A nanobody against AAEL012067-PA, round by round

The surface that this nanobody covered on AAEL012067-PA, a protein from Stegomyia, was a patchwork of loops, helices and strands carrying charged, polar and hydrophobic side chains. Every structure here was modelled, and every gain, loss or tie in binding was decided by computation rather than measurement.

The target, possibly one domain of the full protein: MSRLIQVTALECYECFGVNECNGEQKDHTVQCEDTIAQAVFGQISSLFYPTLQDSLVRNGKFQCSSFRFTRQGEVNASILIRGCMFETREELCRIQASPANFGVLNCHACRSNRCNGSAAFGWNVLLVMASLVASLWMAK

The starting nanobody: EVQLVESGGGLVQTGDSLRLSCAASGSTFNIFMMAWFRQAPGKQRELVARVLFNGSTRYADFAKVRFTISRDTAKQTVYLQMSSLRPEDTAVYYCAVLQNLETYWGQGTQVTVSS

Backbone model:
Amino acid sequence: MSRLIQVTALECYECFGVNECNGEQKDHTVQCEDTIAQAVFGQISSLFYPTLQDSLVRNGKFQCSSFRFTRQGEVNASILIRGCMFETREELCRIQASPANFGVLNCHACRSNRCNGSAAFGWNVLLVMASLVASLWMAK
Amino acid sequence: EVQLVESGGGLVQTGDSLRLSCAASGSTFNIFMMAWFRQAPGKQRELVARVLFNGSTRYADFAKVRFTISRDTAKQTVYLQMSSLRPEDTAVYYCAVLQNLETYWGQGTQVTVSS
Repeated sequence: MSRLIQVTALECYECFGVNECNGEQKDHTVQCEDTIAQAVFGQISSLFYPTLQDSLVRNGKFQCSSFRFTRQGEVNASILIRGCMFETREELCRIQASPANFGVLNCHACRSNRCNGSAAFGWNVLLVMASLVASLWMAK
Repeated sequence: EVQLVESGGGLVQTGDSLRLSCAASGSTFNIFMMAWFRQAPGKQRELVARVLFNGSTRYADFAKVRFTISRDTAKQTVYLQMSSLRPEDTAVYYCAVLQNLETYWGQGTQVTVSS
């Protein structure tokens, strides 16, 4: 009788890679827990967020996330991931991404069930530092 | 950098079983996911099953009962055991590996199920 009240874990879409995320399994969901969030964290931190470990808050709470990376000169994303992520001290998508691999990283994070679907990219875009010219031209 | 070698396809009859194998070689460090996809004529490539580095699996609805994915981490080999095959399972089956957020594909192996 250790658990008399059902605790509803956050439910997120989960997919790894463009083929799973754009295929018939794109609407598959999971309930968030540490091992699921660790999988997403391990994948995105090594390539895009070298300091993300320093921002994690491991308090048993999670957020849904979606990451899409398009290489410079390409129209289709080469990297797509959706899944649970640990909570973060600052907003996940405001954390500065690494400028590696010359492209655009789109990040979306949210805290309601199934909020990280394909139509739900946020406008908190961390720009790749290798080149950004549009804002300079508009400021003239 | 990873190379994939698929085997085990062929022509079988309805109700037969077949086991596909895919061995990864080359730079196999930190393989996150190994998977099987299939593509029937005139259709888009679709996930059959995948297995993560931690053993977690997922199956397409059509595969949940009849197919089993497994992986041998020491050999970096993924298997797909297919049973109770139907003509609808006729397709080219592709092995895929997700490593460092990039997908690598095998050459594909044809599975043909006659009625």

Residues are numbered sequentially along each chain, without an antibody numbering scheme. Each round placed a mutation in the current lead, the best design up to that point, and compared the variant with it.

1. R58Y altered the binder's CDR2, its second antigen-binding loop. R58 formed salt bridges with target E14 and E20, hydrogen-bonded to the E14 backbone and to H28, and rested against H28. Predicted affinity decreased relative to the starting design, which remained the current lead. The tyrosine kept a contact with H28 and both touched and hydrogen-bonded to target Q25. Elsewhere, binder R50 settled against target F16 and binder A60 against Q25. These additions probably could not repay the loss of a positive charge shared between two glutamates.

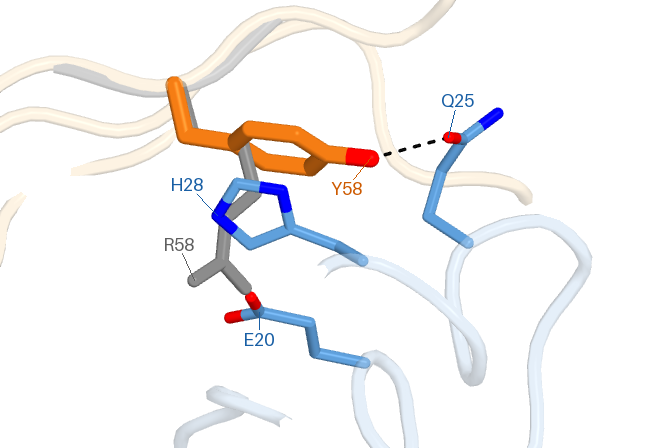
R58Y near target E20, Q25 and H28, with the old binder laid onto the new pose, the old side chain in gray, the new one in orange and target residues in blue. Each close-up shows one of several predicted models, with close polar atoms joined by dashes; the text counts only contacts that most of the models share.

2. Y59S shortened the next CDR2 residue, a tyrosine that only grazed target Q25. The variant's computed affinity seemed lower than the current lead's, and it was set aside. No dependable pose emerged for it. So light a contact does not explain the loss, although the ring may have helped support the nanobody's own structure.

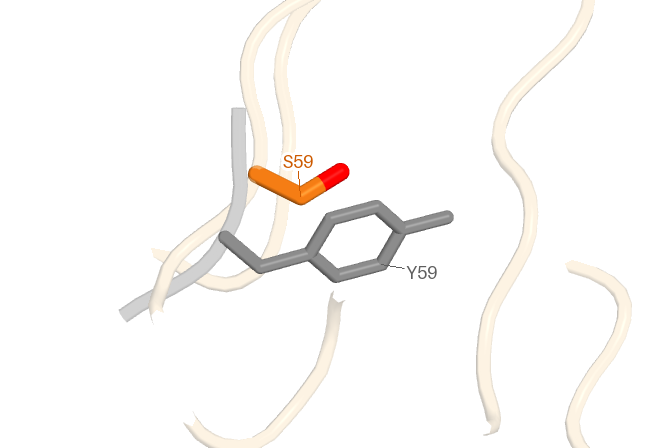
Y59S, with no target residue close enough to be drawn.

3. R58G removed the side chain that paired with target E14 and E20 and leaned on H28. The prediction flagged a large affinity loss, so the lead was unchanged. The variant could not be placed on the target with confidence. Glycine gave up the charge, as tyrosine had, but offered no replacement contacts and could also have loosened the backbone, which may be why the penalty was heavier.

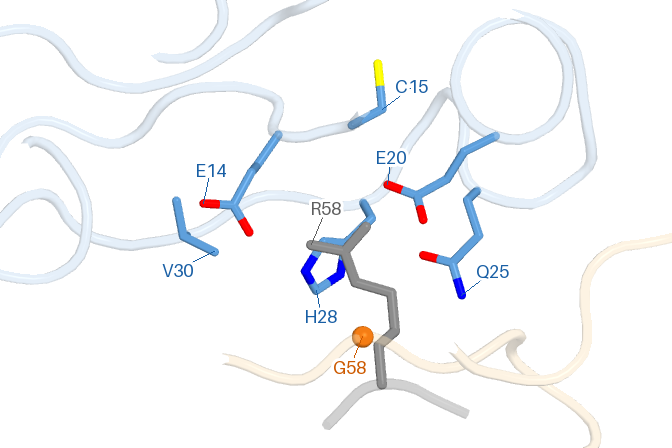
R58G beside target E14, C15, E20, Q25, H28 and V30.

4. F53Y added a hydroxyl to a CDR2 ring that just brushed A39, on a target helix. The variant was expected to bind far more strongly than the current lead, and it took over that role. Y53 skimmed target Q38 as well as A39. A hydroxyl can suit a partly exposed ring next to a polar residue, but these faint contacts did not account for a gain of this size.

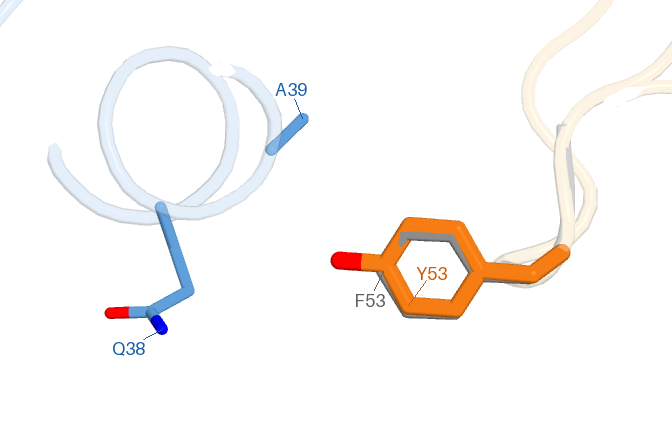
F53Y beside target Q38 and A39.

5. R58Y was next made in the lead carrying F53Y. Here R58 still bridged target E14 and E20, hydrogen-bonded to the E14 backbone and H28, and lay against Q25 and H28. With the tyrosine in place, modelled affinity fell, and the mutation was not kept. Y58 again sat against Q25 and H28 with a hydrogen bond to Q25. Binder L47 and R50 gained packing with target E20, and binder A60 with Q25, while binder L98 lost touch with target G17. As in round 1, extra packing apparently made a poor substitute for the salt bridges.

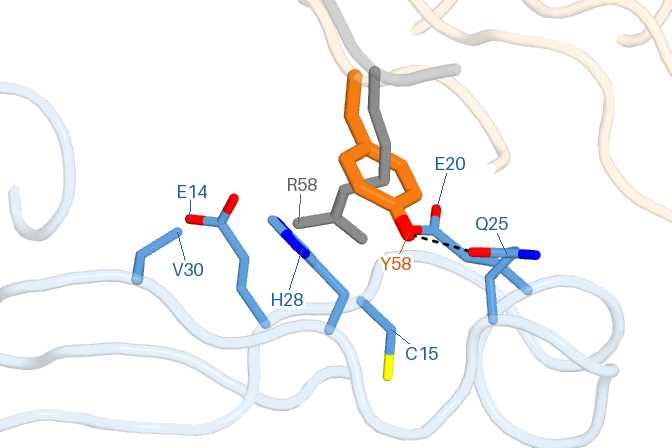
R58Y in the F53Y background, with target E14, C15, E20, Q25, H28 and V30.

6. S56R replaced a CDR2 serine that had no lasting contact with the target. Predicted affinity increased, and F53Y+S56R became the current lead. The arginine formed a salt bridge with target E14 and lay against I36. Its length probably let it reach a surface that serine could not, supplying both a charged tip for the glutamate and a hydrocarbon stem suited to the isoleucine. In this new lead, binder R58 no longer engaged E14 but still paired with E20.

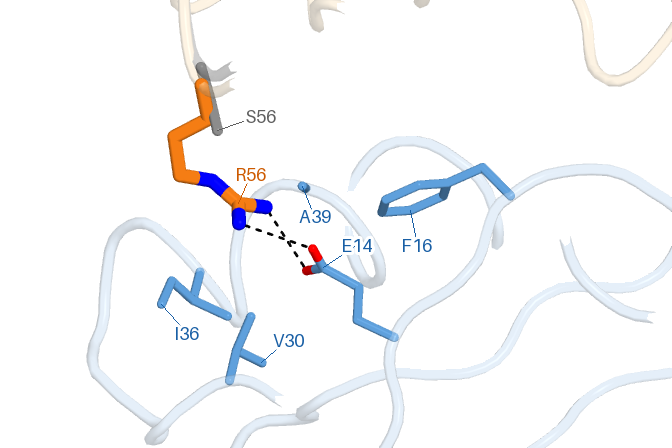
S56R among target E14, F16, V30, I36 and A39.

7. R50E reversed the charge of a CDR2 arginine that bridged target E14 and E20 and rested on F16. The variant's affinity appeared far lower than the current lead's in the calculation, and R50 was retained. The modelling did not settle on a trustworthy complex. A glutamate here would remove both salt bridges and bring a negative charge close to two others, so repulsion likely compounded the lost attraction.

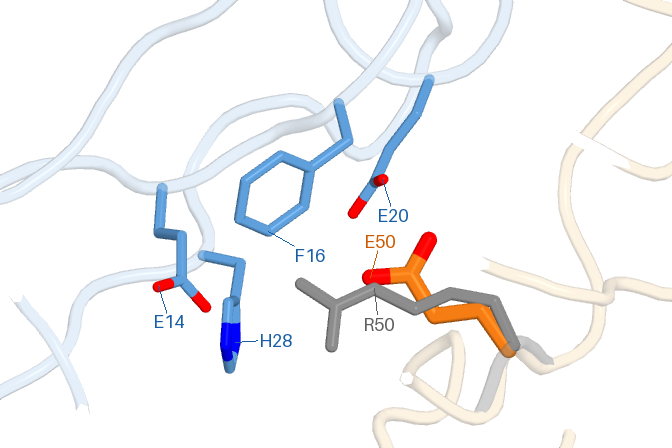
R50E, with the variant laid onto the earlier design's pose, near target E14, F16, E20 and H28.

8. R58Y was now made in F53Y+S56R, where R58 formed a salt bridge with target E20 and touched E20 and H28. It was flagged as making little difference to predicted affinity, so the lead kept its arginine. Y58 made its familiar contacts with Q25 and H28, including the hydrogen bond to Q25, and binder A60 again met Q25. The contrast with rounds 1 and 5 probably came from R56: once it had taken over the pairing with E14, position 58 had less to lose. The cost of a mutation can depend on what its neighbors already supply.

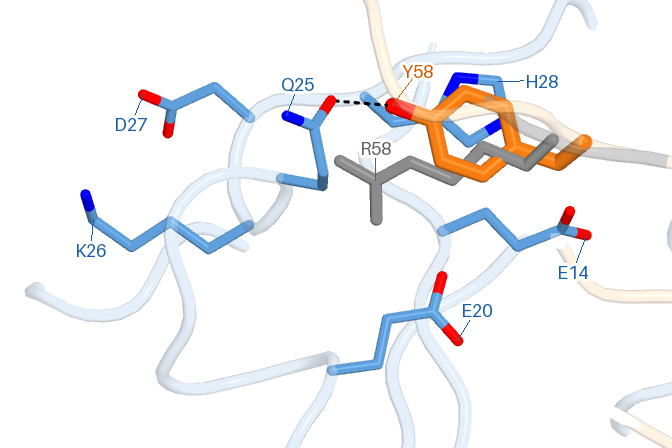
R58Y in the F53Y+S56R background, with target E14, E20, Q25, K26, D27 and H28.

9. R50K exchanged one positive side chain for another at the position that contacted target E14, E20 and F16. The variant was expected to bind far more weakly than the current lead and was dropped. K50 lay against E20 and kept that salt bridge, but lost E14 and F16, while binder R58 picked up a hydrogen bond to target Q25. Charge alone was evidently not enough. Arginine's broad, flat guanidinium group can span two carboxylates and lie against an aromatic ring, which lysine's compact amine probably could not manage here.

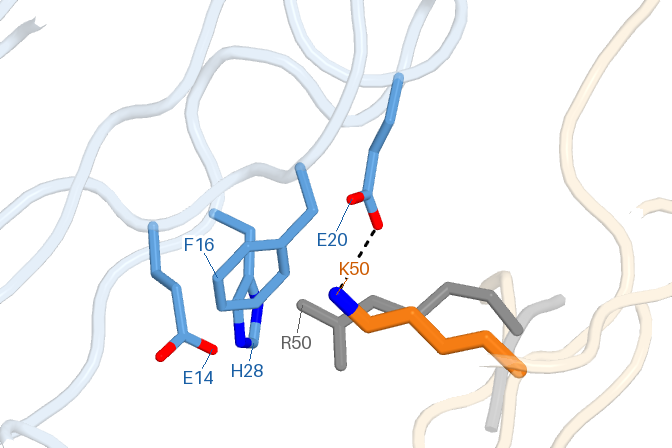
R50K near target E14, F16, E20 and H28.

10. R50Y put a neutral aromatic ring in place of the same arginine, the partner of target E14, E20 and F16. With this mutation, computed affinity fell steeply, and the current lead stood. No reliable binding geometry was found. A ring might in principle stack on F16, but it cannot form salt bridges. Taken together, the glutamate, lysine and tyrosine variants suggested that this site needed arginine's charge and shape at once.

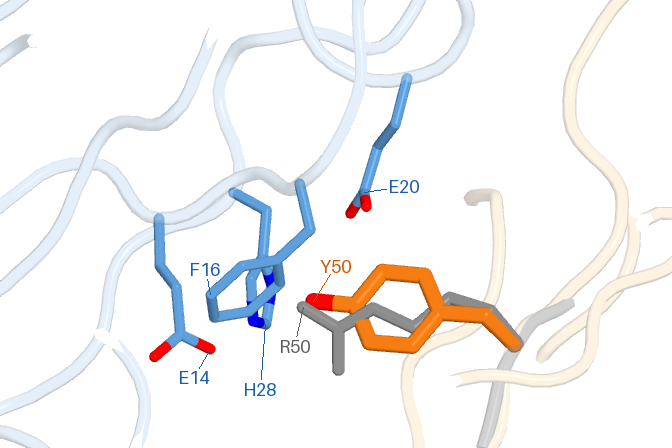
R50Y, with the variant laid onto the earlier design's pose, near target E14, F16, E20 and H28.

11. R56N substituted a shorter, neutral side chain for the arginine that paired with target E14 and touched I36. Predicted affinity decreased relative to the current lead, so R56 stayed. The asparagine held no consistent contact with the target, much like the original serine. This supported the reading of round 6, that polarity did little here without reach and charge, though the variants did not separate those two properties.

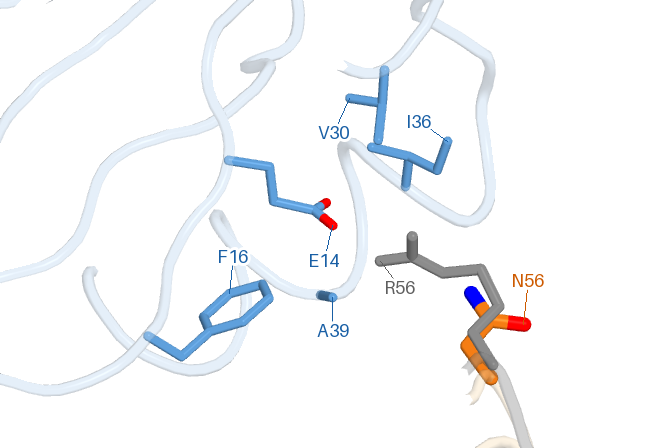
R56N among target E14, F16, V30, I36 and A39.

12. L101F enlarged a CDR3 leucine that nestled against Q43 and L47 on a target helix and I79 on a target strand. The variant's modelled affinity seemed about the same as the current lead's, and leucine was retained. F101 preserved those contacts and also reached target I81. This largely hydrophobic patch apparently had room for either side chain, and the added contact brought no clear benefit.

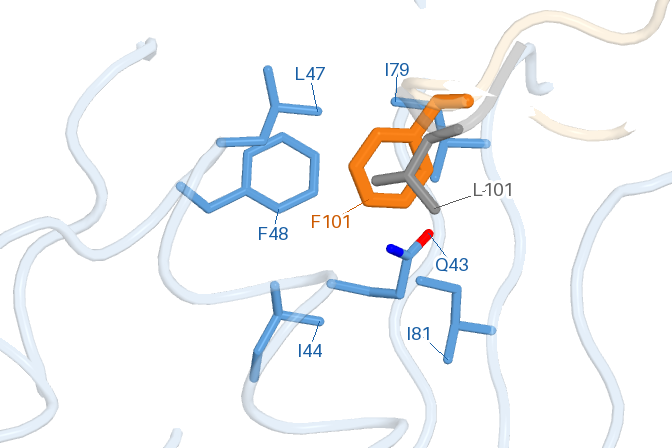
L101F near target Q43, I44, L47, F48, I79 and I81.

13. E102I replaced a CDR3 glutamate that formed a salt bridge with target R71. The calculation flagged essentially no change in affinity, and the lead remained as it was. The isoleucine found no stable partner on the target, so the salt bridge was lost at little apparent cost. An ion pair exposed to water often contributes little, because each charge is already well solvated when apart, and that may have been the case here.

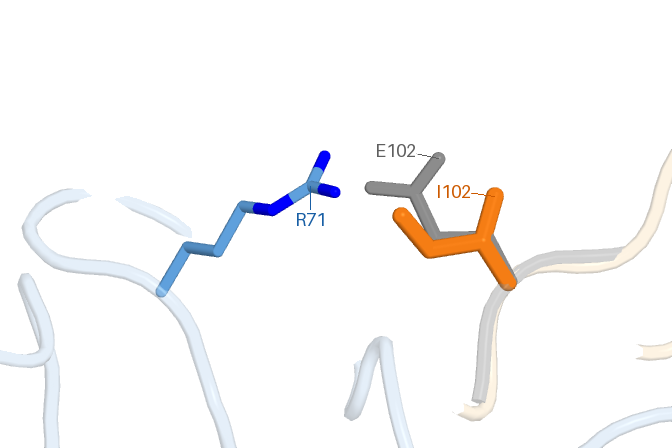
E102I near target R71.

14. L52Y introduced a larger, more polar side chain where a CDR2 leucine sat against target F16. The variant was expected to bind far more weakly than the current lead and was not carried forward. Its position on the target was left uncertain. Binder F32, M33, R50 and L98 also surrounded F16 in the lead, so tyrosine may have overcrowded a snug site, although one substitution could not distinguish bulk from polarity.

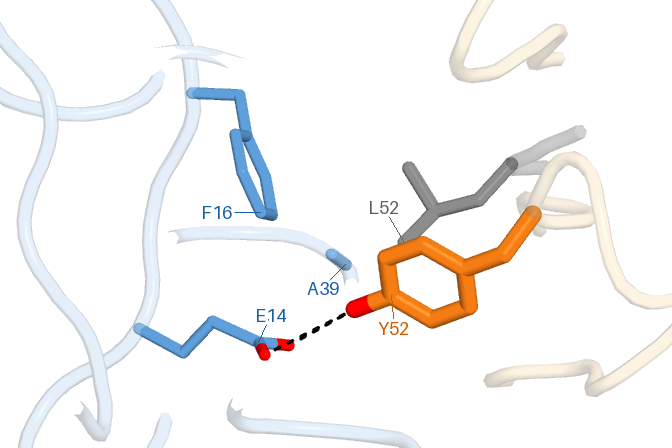
L52Y near target E14, F16 and A39.

15. Y53F undid the mutation from round 4, removing the hydroxyl from a ring that now rested on target A39. With phenylalanine restored, predicted affinity roughly held, and the lead kept Y53. F53 made no persistent contact with the target. The large earlier gain thus had no matching loss on reversal. R56 had arrived in between and may have made the tyrosine dispensable, but the contacts did not establish why.

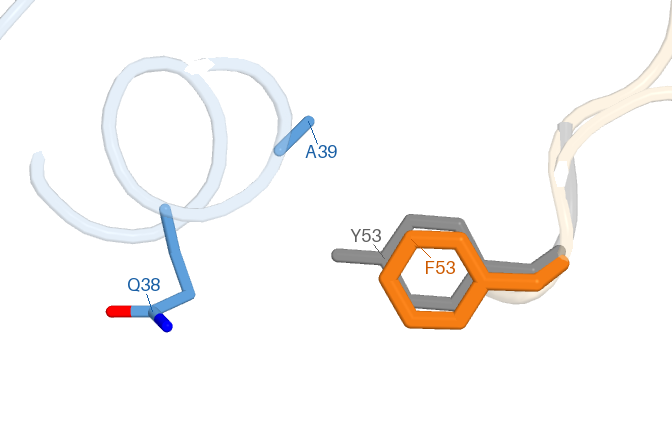
Y53F beside target Q38 and A39.

16. Y53G removed the whole side chain that lay against target A39. Predicted affinity approximately matched that of the current lead, which again stayed in place. The glycine had no regular contact with the target, while binder A60 gained one with target Q25. Along with round 15, this suggested that neither the hydroxyl nor the ring was essential once R56 was present.

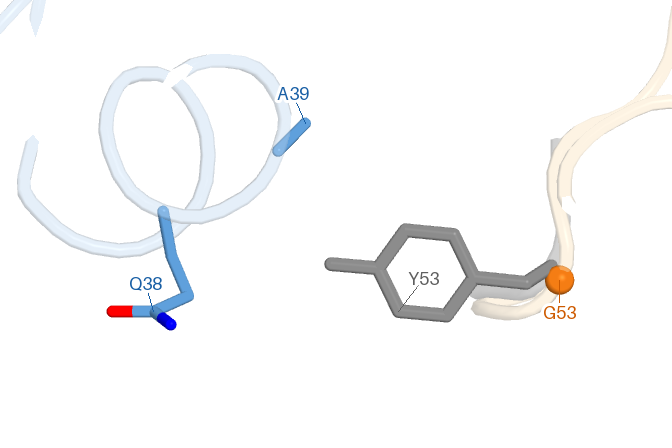
Y53G beside target Q38 and A39.

The best design overall was F53Y+S56R. It had a confidently modelled interface and was predicted to bind far better than the starting nanobody.

Its sequence: EVQLVESGGGLVQTGDSLRLSCAASGSTFNIFMMAWFRQAPGKQRELVARVLYNGRTRYADFAKVRFTISRDTAKQTVYLQMSSLRPEDTAVYYCAVLQNLETYWGQGTQVTVSS

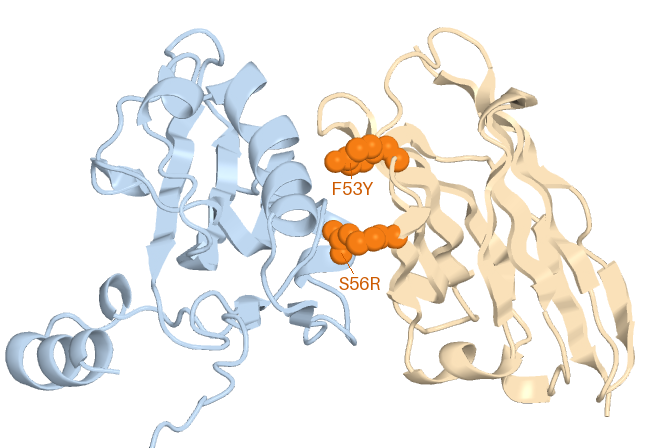
The whole final complex, with the target in pale blue, the binder in pale orange and the side chains that differ from the start as orange spheres.

What the predictions favored for this target was, above all, arginine facing its acidic pair, E14 and E20. Binder R50, which reached both glutamates and F16, tolerated none of the replacements tried, not even lysine. R56 added a partner for E14 and a contact with target I36. Position 58 preferred arginine while it also served E14, and accepted tyrosine only after R56 was installed.

The predictions also favored a close hydrophobic fit around target F16, with leucine at binder position 52. The neighboring binder residues F32, M33 and L98 shared that site, and framework F37 and W105 met target N19, but none of these was mutated. Binder position 101 accepted leucine or phenylalanine against target Q43, L47 and I79, and the salt bridge from binder E102 to target R71 appeared optional. Tyrosine at binder position 53 gave a large predicted gain early on but mattered little alongside R56. The changes to avoid were replacing R50, putting a short neutral residue at 56, crowding position 52 with tyrosine and, at least in the starting design, trimming R58 to glycine or Y59 to serine.